The target is ribonuclease VapC from Actinomycetota.

Target sequence: MLVADTSAWVEYLRRTESPAHHALRAAVARDEVVLPEPVKAELLVGARSSAEFRDLQRMLDGLPVALVHPRDDFDAAVDVYRRCRAVGITPRGLVDCLLAAMVLRSDHSLLHSDRDLTSIASVMGIPVAAGSLAG

Starting antibody Fv, with the heavy and light chains each numbered sequentially: VH: EVQLVESGGGLVQPGGSLRLSCAASGFTFSDYRIHWVRQAPGKGLEWVARIYPDESYTRYADSVKGRFTISADTSKNTAYLQMNSLRAEDTAVYYCARSEFTEFNIANYFDYWGQGTLVTVSS VL: DIQMTQSPSSLSASVGDRVTITCRASQDLSGSSNNQLAWYQQKPGKAPKLLIYWASSLQSGVPSRFSGSGSGTDFTLTISSLQPEDFATYYCQQKRNPPWTFGQGTKVEIK

The predicted pose of the binder on its target:
């Protein structure tokens, strides 16, 4: 299954014709996408109107959801952050680290269009899907 | 007006083949996934297969995987179910149904169903 | 696969009765924001008809006497005042994960 982060979803929603847009569109059509709770939250917070919010909810409700494991995923996110810092990389925020932790404990691959996630994935050895942003 | 019209049902012997059609009209075909759902006599509903109309994206129930092939012809607004190696347990009314699939809605619920076509697999 | 269990398997009721049908899923049906469950009505010799989607949203053209409720794993279809045309079999369906499985059905018969 494929986990897309918020940056990849933004490419999809904006129809940018980027590699991330095309990869995500294909995966959604194949029922191969899982939506993590943190990504769902980031997308919904980004809605600019009540109409956009409802459209996003309707679309996202059609996807399987990956639940955060309380305590364990947050502890693992801290470890992701600290391991990145040890090699001179500072993740911009904890949500990317939480997402990385969730992918690491799964059989999934990560699709993204975000330089921070390129770096985090390299440090942590996360499987990165074709169509993601290369360094 | 939305319509889904199934055809191609009939009597066939075990091991035989049959091709069902689902002709769609009254809506933008490319905005929907097309599903086949079957109902054995006196039994409940069983989802069988789904296609997104570009024909690259199909999914099958385990009970039919390898024997049935779903396809679509967008120029004719028609979906097909090719059924091979038919067994007695495939005897059912076969319905086609639609679910919205757009950037504004991934429905997965079936808001419109055709009338069904009967397939009988018997010696 | 998510298993769906309806209760009761059948019931007899009179016109005007309040009818309640339950559906239980083997897994939580919460999607991103809504419960991923639909209800269908099927009359003998006819195709199923969508009544309720997202557990509680009424499909266009469906009478307001039909309502859906519940969350997580336990869901209810209610007919507030049964009408002659409501004697049918009712199915729940989970739409959370493929394969999209149905409950075994609940037959509502005239008493």
């Amino acid at each position: 299954m494929l986990v897309a982060d918020t940056s990849a979803w933004v490419e999809y929603l904006r129809r940018t014709e980027s590699p991330a847009h095309h990869a995500l569109r294909a995966a959604v059509a194949r029922d191969e996408v899982v939506l993590p709770e943190p990504v769902k939250a980031e997308l919904l917070v980004g809605a600019r109107s009540s109409a956009e919010f409802r459209d996003l909810q309707r679309m996202l409700d059609g996807l399987p959801v990956a639940l955060v494991h309380p305590r364990d995923d947050f502890d693992a996110a801290v470890d992701v952050y600290r391991r990145c810092r040890a090699v001179g990389i500072t993740p911009r925020g904890l949500v990317d680290c939480l997402l990385a932790a969730m992918v690491l404990r799964s059989d999934h691959s990560l699709l993204h269009s975000d330089r921070d996630l390129t770096s985090i994935a390299s440090v942590m050895g996360i499987p990165v899907a074709a169509g993601s942003l290369a360094g | 007006e939305v319509q889904l019209v199934e055809s191609g049902g009939g009597l066939v012997q075990p091991g035989g083949s049959l091709r069902l059609s689902c002709a769609a009209s009254g809506f933008t075909f490319s905005d929907y996934r097309i599903h086949w759902v079957r109902q054995a006599p006196g039994k409940g509903l069983e989802w069988v297969a789904r296609i997104y109309p570009d024909e690259s994206y199909t999914r099958y129930a385990d009970s039919v995987k390898g024997r049935f092939t779903i396809s679509a012809d967008t120029s004719k607004n028609t979906a097909y179910l090719q059924m091979n190696s038919l067994r007695a347990e495939d005897t059912a009314v076969y319905y086609c149904a639609r679910s919205e699939f757009t950037e504004f809605n991934i429905a997965n619920y079936f808001d419109y169903w055709g009338q069904g076509t009967l397939v009988t697999v018997s010696s | 696969d998510i298993q769906m269990t309806q209760s009761p398997s059948s019931l007899s009721a009179s016109v005007g009765d309040r009818v309640t049908i339950t559906c239980r899923a083997s897994q939580d049906l919460s999607g991103s924001s809504n419960n991923q469950l639909a209800w269908y009505q099927q009359k003998p010799g006819k195709a199923p008809k969508l009544l309720i989607y997202w557990a509680s949203s009424l499909q266009s053209g469906v009478p307001s006497r039909f309502s859906g409720s519940g969350s997580g794993t336990d869901f209810t279809l209610t007919i507030s005042s049964l009408q002659p045309e409501d004697f049918a079999t009712y199915y729940c369906q989970q739409k959370r994960n493929p394969p999209w499985t149905f409950g075994q059905g609940t037959k509502v018969e005239i008493k």

All structures and binding outcomes here are in silico predictions from a model, not measurements.

## Design 1: heavy I106

With heavy I106K, the antibody is predicted to bind much more weakly than its parent, the starting design. The isoleucine, in CDR-H3, rests against target M59, G62 and L63, and the lysine variant cannot be placed reliably on the target. That patch is largely nonpolar, so burying a charge there is probably costly.

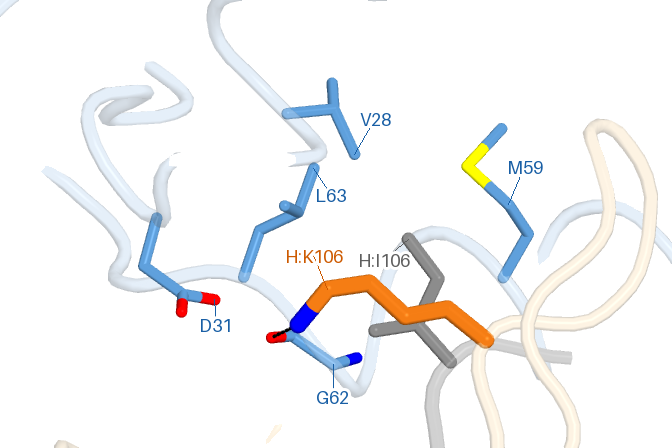
Heavy I106K near target M59, G62 and L63, with the old side chain gray, the new one orange and target residues blue. Here and below, any dashes link polar atoms that lie close in one sampled model; the discussion ignores those that don't recur across predictions.

## Design 2: CDR-H3 and CDR-L1

Heavy N105E/I106L with light S32E is predicted to bind more weakly, so the parent stays. In the parent, heavy N105 lies against target R58, and light S32 makes backbone hydrogen bonds with target K40 and D61. The variant's binding geometry is uncertain. Glutamate at light 32 might be repelled by target D61, or leucine might fit the nonpolar patch less well, but the effects cannot be separated.

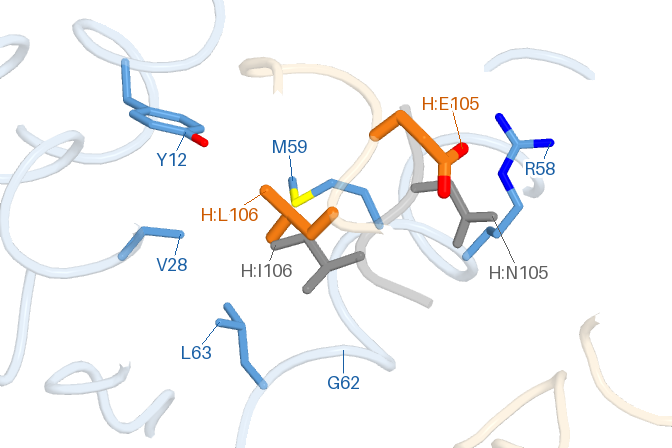
Heavy N105E/I106L with target R58, M59, G62 and L63.

## Design 3: heavy E103

Heavy E103D leaves predicted binding about the same and is not adopted. The CDR-H3 glutamate forms a salt bridge with target R15. The shorter aspartate keeps it, packs against that arginine and also pairs with target R25. Either acid seems to suit this basic area, and the additional salt bridge brings no evident gain.

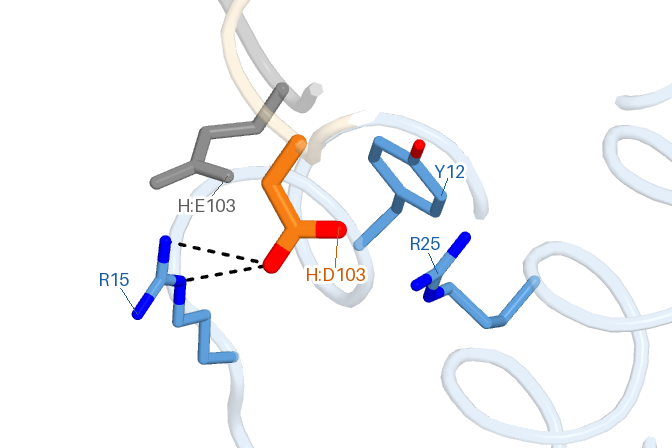
Heavy E103D with target Y12, R15 and R25.

## Design 4: CDR-H2, CDR-H3 and CDR-L1

The combination of heavy Y52F/I106S and light N34G is predicted to bind more weakly and is set aside. Heavy Y52 originally touches target A29, while light N34 hydrogen-bonds to target D61 through both side chain and backbone. No dependable arrangement emerges for the variant. Serine offers little nonpolar surface and glycine has no side chain, so lost packing is a plausible cause, though no single mutation can be blamed.

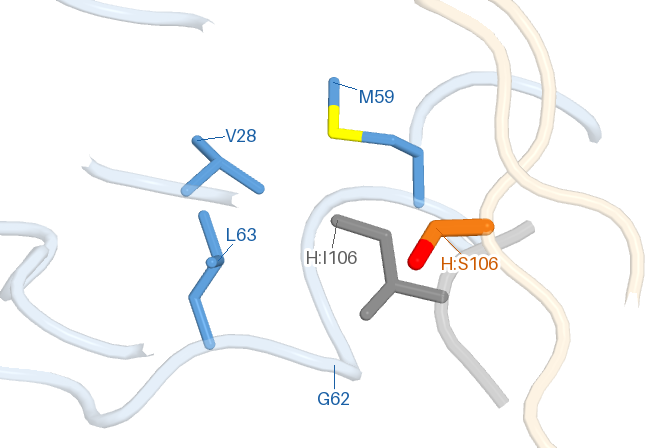
Heavy I106S with target V28, M59, G62 and L63.

## Design 5: heavy Y57

For heavy Y57F, predicted binding is essentially unchanged, and the tyrosine stays. Both rings lie against target A26, A29 and R30 from CDR-H2. The contact therefore appears to rely on the ring, with the hydroxyl adding little.

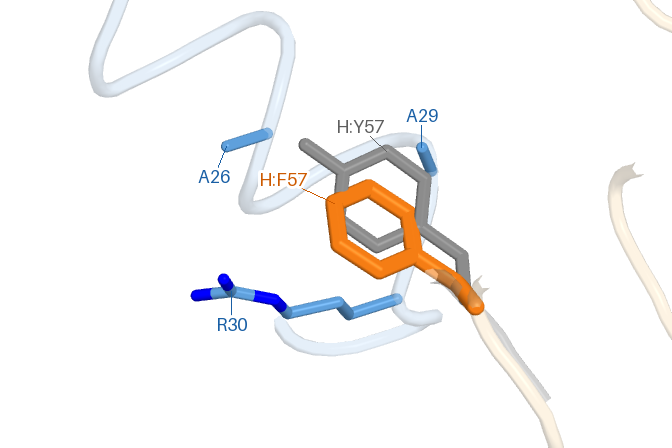
Heavy Y57F with target A26, A29 and R30.

## Design 6: CDR-H1 and CDR-H2

Heavy R33Y/R50N/Y57N is predicted to bind far more weakly than the parent, which is retained. Heavy R33 and R50 both form salt bridges with target D31 and donate hydrogen bonds to the nearby target backbone. The variant, whose placement is unreliable, gives up both charges along with the ring at heavy 57. Stripping so much from one area probably explains the drop, without showing which loss matters most.

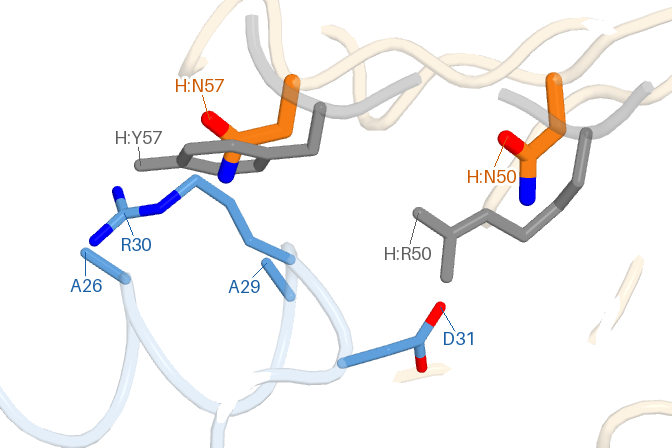
Heavy R50N/Y57N with target A26, A29, R30 and D31.

## Design 7: CDR-H3 and CDR-L1

Heavy F104R/I106V together with light N34Y is predicted to bind about as tightly as the parent and is not carried forward. Heavy 104 only grazes the target as either residue, and the smaller valine at heavy 106 makes looser contact than isoleucine. Light Y34 keeps the backbone hydrogen bond to target D61, loses the side-chain one, and adds packing and a hydrogen bond with target Q57.

Elsewhere, heavy E103 gains a hydrogen bond to target H21, while heavy R33 and R59 lose bonds to the target backbone. Gains and losses may cancel.

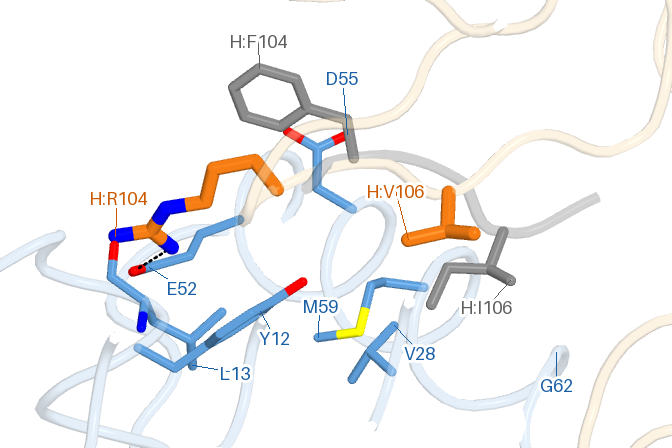
Heavy F104R/I106V with target Y12, L13, V28, D55 and M59.

## Design 8: light G31

Predicted binding is weaker with light G31L, so the glycine remains. It only brushes target K40 and D61, yet the leucine variant has no well-defined position on the target. Direct contacts do not explain this. Glycine may allow CDR-L1 a shape or close approach that its neighbors need to reach target D61.

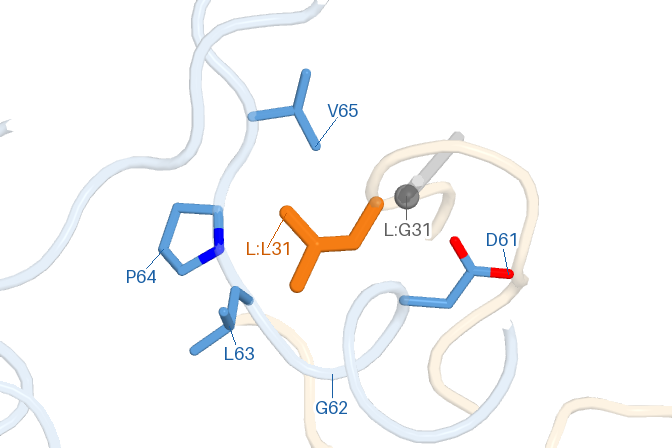
Light G31L beside target D61, G62, L63, P64 and V65.

## Design 9: CDR-H2 and CDR-H3

The antibody carrying heavy Y57L/F101M/I106W is predicted to bind much more weakly and is dropped. The rings of heavy Y57 and F101 normally cover the target surface around A29, with heavy F101 also touching target V28. The replacements are all hydrophobic, but they yield no trustworthy complex. Shape probably matters here, since flat rings give way to aliphatic chains and a bulky tryptophan takes the place of a compact isoleucine.

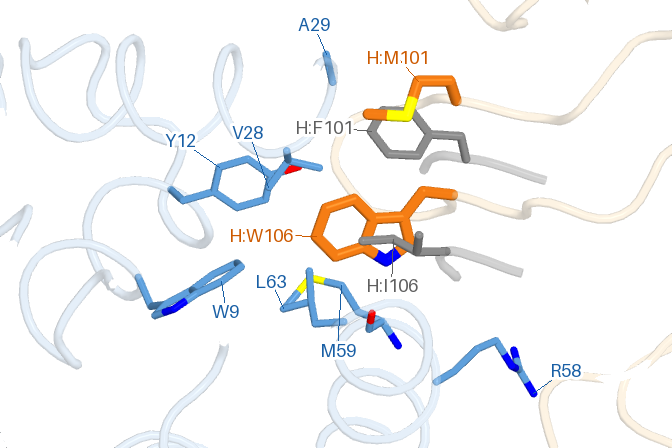
Heavy F101M/I106W with target Y12, V28, A29, M59 and L63.

## Design 10: heavy N105

Heavy N105V is predicted to bind more tightly and becomes the new parent. The asparagine packs against target R58, whereas the valine only skims target M59, so its own contacts do not account for the gain.

Its neighbors do gain contacts. Heavy E103 adds a backbone hydrogen bond to target Y12 and a hydrogen bond to target H21, and heavy F104 settles against target L13, although heavy Y52 leaves target A29. Valine branches close to the backbone and restricts its motion, which may favor a better-fitting shape of CDR-H3.

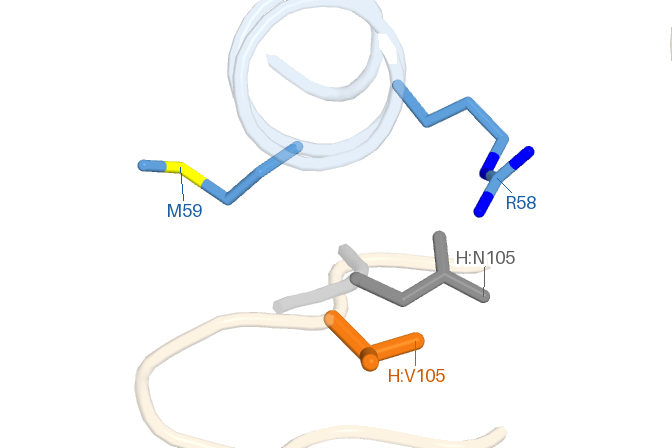
Heavy N105V with target R58 and M59.

## Design 11: CDR-H2 and CDR-L1

With heavy R50W/Y52W and light S33W, the design is predicted to bind more weakly than the heavy N105V parent, which stands. Heavy W50 packs on target R30 and D31 and hydrogen-bonds to the latter, but the salt bridge and the bond to the target A29 backbone disappear. Heavy W52 trades a hydrogen bond with target R25 for contact with target A29. Light W33 reaches target F53 but loses the serine's side-chain bond to target D61.

Heavy E55 also gains a salt bridge to target R25, and heavy R33 loses its bond to the target V28 backbone. Overall, the added aromatic surface seems not to repay the lost polar interactions.

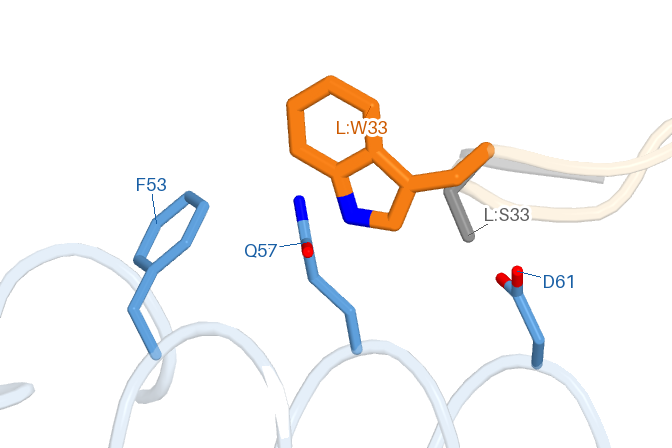
Light S33W with target F53, Q57 and D61.

## Design 12: light P98

Light P98F is predicted to bind more weakly and is not kept. In the parent, this CDR-L3 proline touches target D31, while the phenylalanine makes no lasting contact with the target. Beyond that loss, removing proline's backbone constraint may disturb the loop.

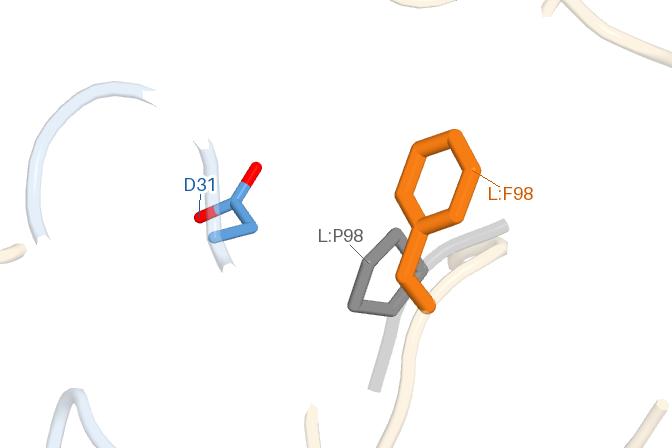
Light P98F with target D31.

## Design 13: CDR-H1, CDR-L1 and CDR-L3

Heavy R33F with light N34Y/K95I is predicted to bind more tightly, and all three mutations join heavy N105V in the parent. Heavy F33 exchanges the arginine's salt bridge and backbone bonds for packing on target A29, leaving heavy R50 and R59 to pair with target D31. Light Y34 gives up the side-chain bond to target D61 but keeps the backbone one, and lies across target Q57, R58 and D61. Light 95 has no persistent target contact before or after.

Heavy F101 now also touches target R25, and light R96 bonds to the target D61 backbone. Heavy I106 loses target G62 and L63, and heavy E103 loses its backbone bond to target Y12. The new rings may suit these helical surfaces, but no mutation is isolated, and light N34Y also appears in design 7 without a net gain.

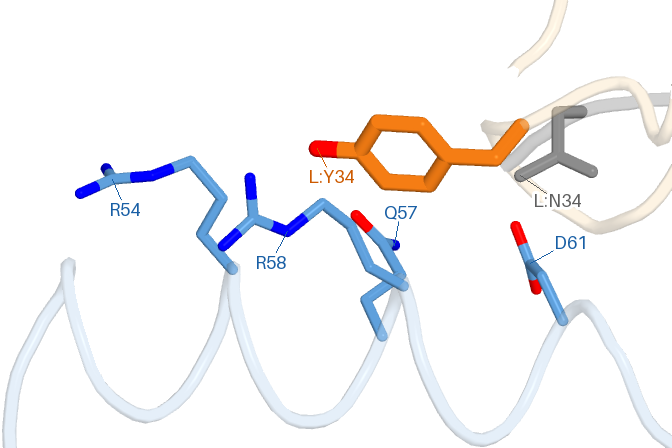
Light N34Y with target R54, Q57, R58 and D61.

## Design 14: CDR-H3 and CDR-L1

Heavy F101Y with light G31D/Y34F is predicted to bind far more weakly, leaving the parent in place. Heavy F101 packs against target R25, V28 and A29, light G31 lies just beside target D61, and light Y34 covers the helix bearing that aspartate. The variant's contacts cannot be read with confidence. Replacing the glycine is a suspect, as in design 8, now with possible repulsion from target D61. Adding a hydroxyl at heavy 101 or removing one at light 34 could also contribute.

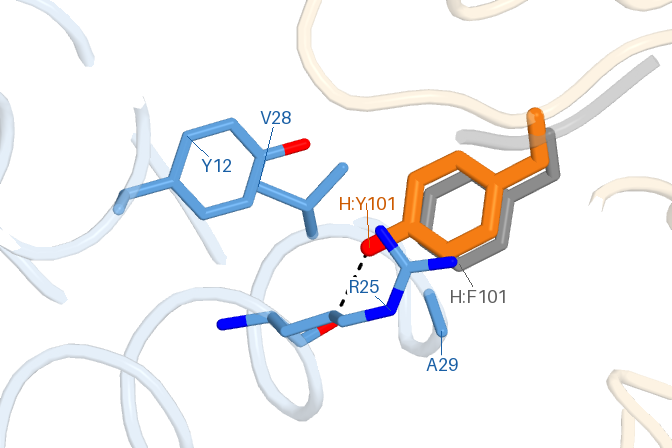
Heavy F101Y with target Y12, R25, V28 and A29.

## What the predictions favor

The best antibody is design 13, carrying heavy R33F/N105V and light N34Y/K95I. It is predicted to bind much more tightly than the start, with moderate confidence in the modelled interface.

Final sequence: VH: EVQLVESGGGLVQPGGSLRLSCAASGFTFSDYFIHWVRQAPGKGLEWVARIYPDESYTRYADSVKGRFTISADTSKNTAYLQMNSLRAEDTAVYYCARSEFTEFVIANYFDYWGQGTLVTVSS VL: DIQMTQSPSSLSASVGDRVTITCRASQDLSGSSYNQLAWYQQKPGKAPKLLIYWASSLQSGVPSRFSGSGSGTDFTLTISSLQPEDFATYYCQQIRNPPWTFGQGTKVEIK

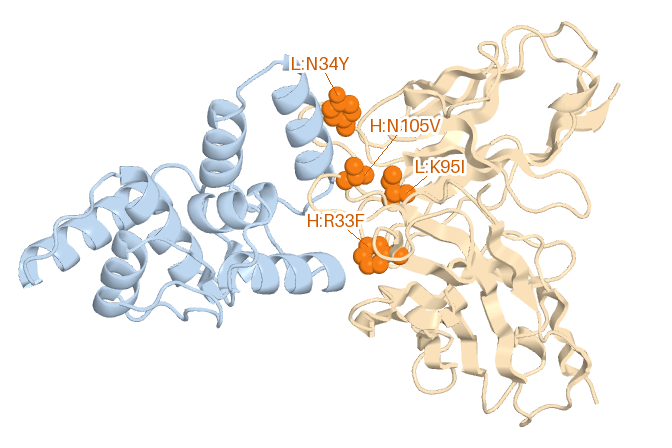
The final complex, with the target pale blue, the antibody pale orange and side chains that differ from the start as orange spheres.

The predictions favor aromatic rings at heavy 33, 57 and 101 around target A29, with tyrosine or phenylalanine serving equally at heavy 57. Beside them, arginines at heavy 50 and 59 pair with target D31. Heavy 103 suits an acid facing target R15 and R25, and heavy 106 a compact, branched hydrophobe such as isoleucine against target V28 and M59. Valine is favored at heavy 105, probably for loop shape.

In the light chain, S32, S33 and Y34 hold target D61 through backbone hydrogen bonds, while Y34 and W54 pack on target R58. The clearest things to avoid are lysine at heavy 106, leucine for light G31 and phenylalanine for light P98. Designs that remove heavy R50 or the ring at heavy 57 also have weaker predicted binding, though always alongside other mutations.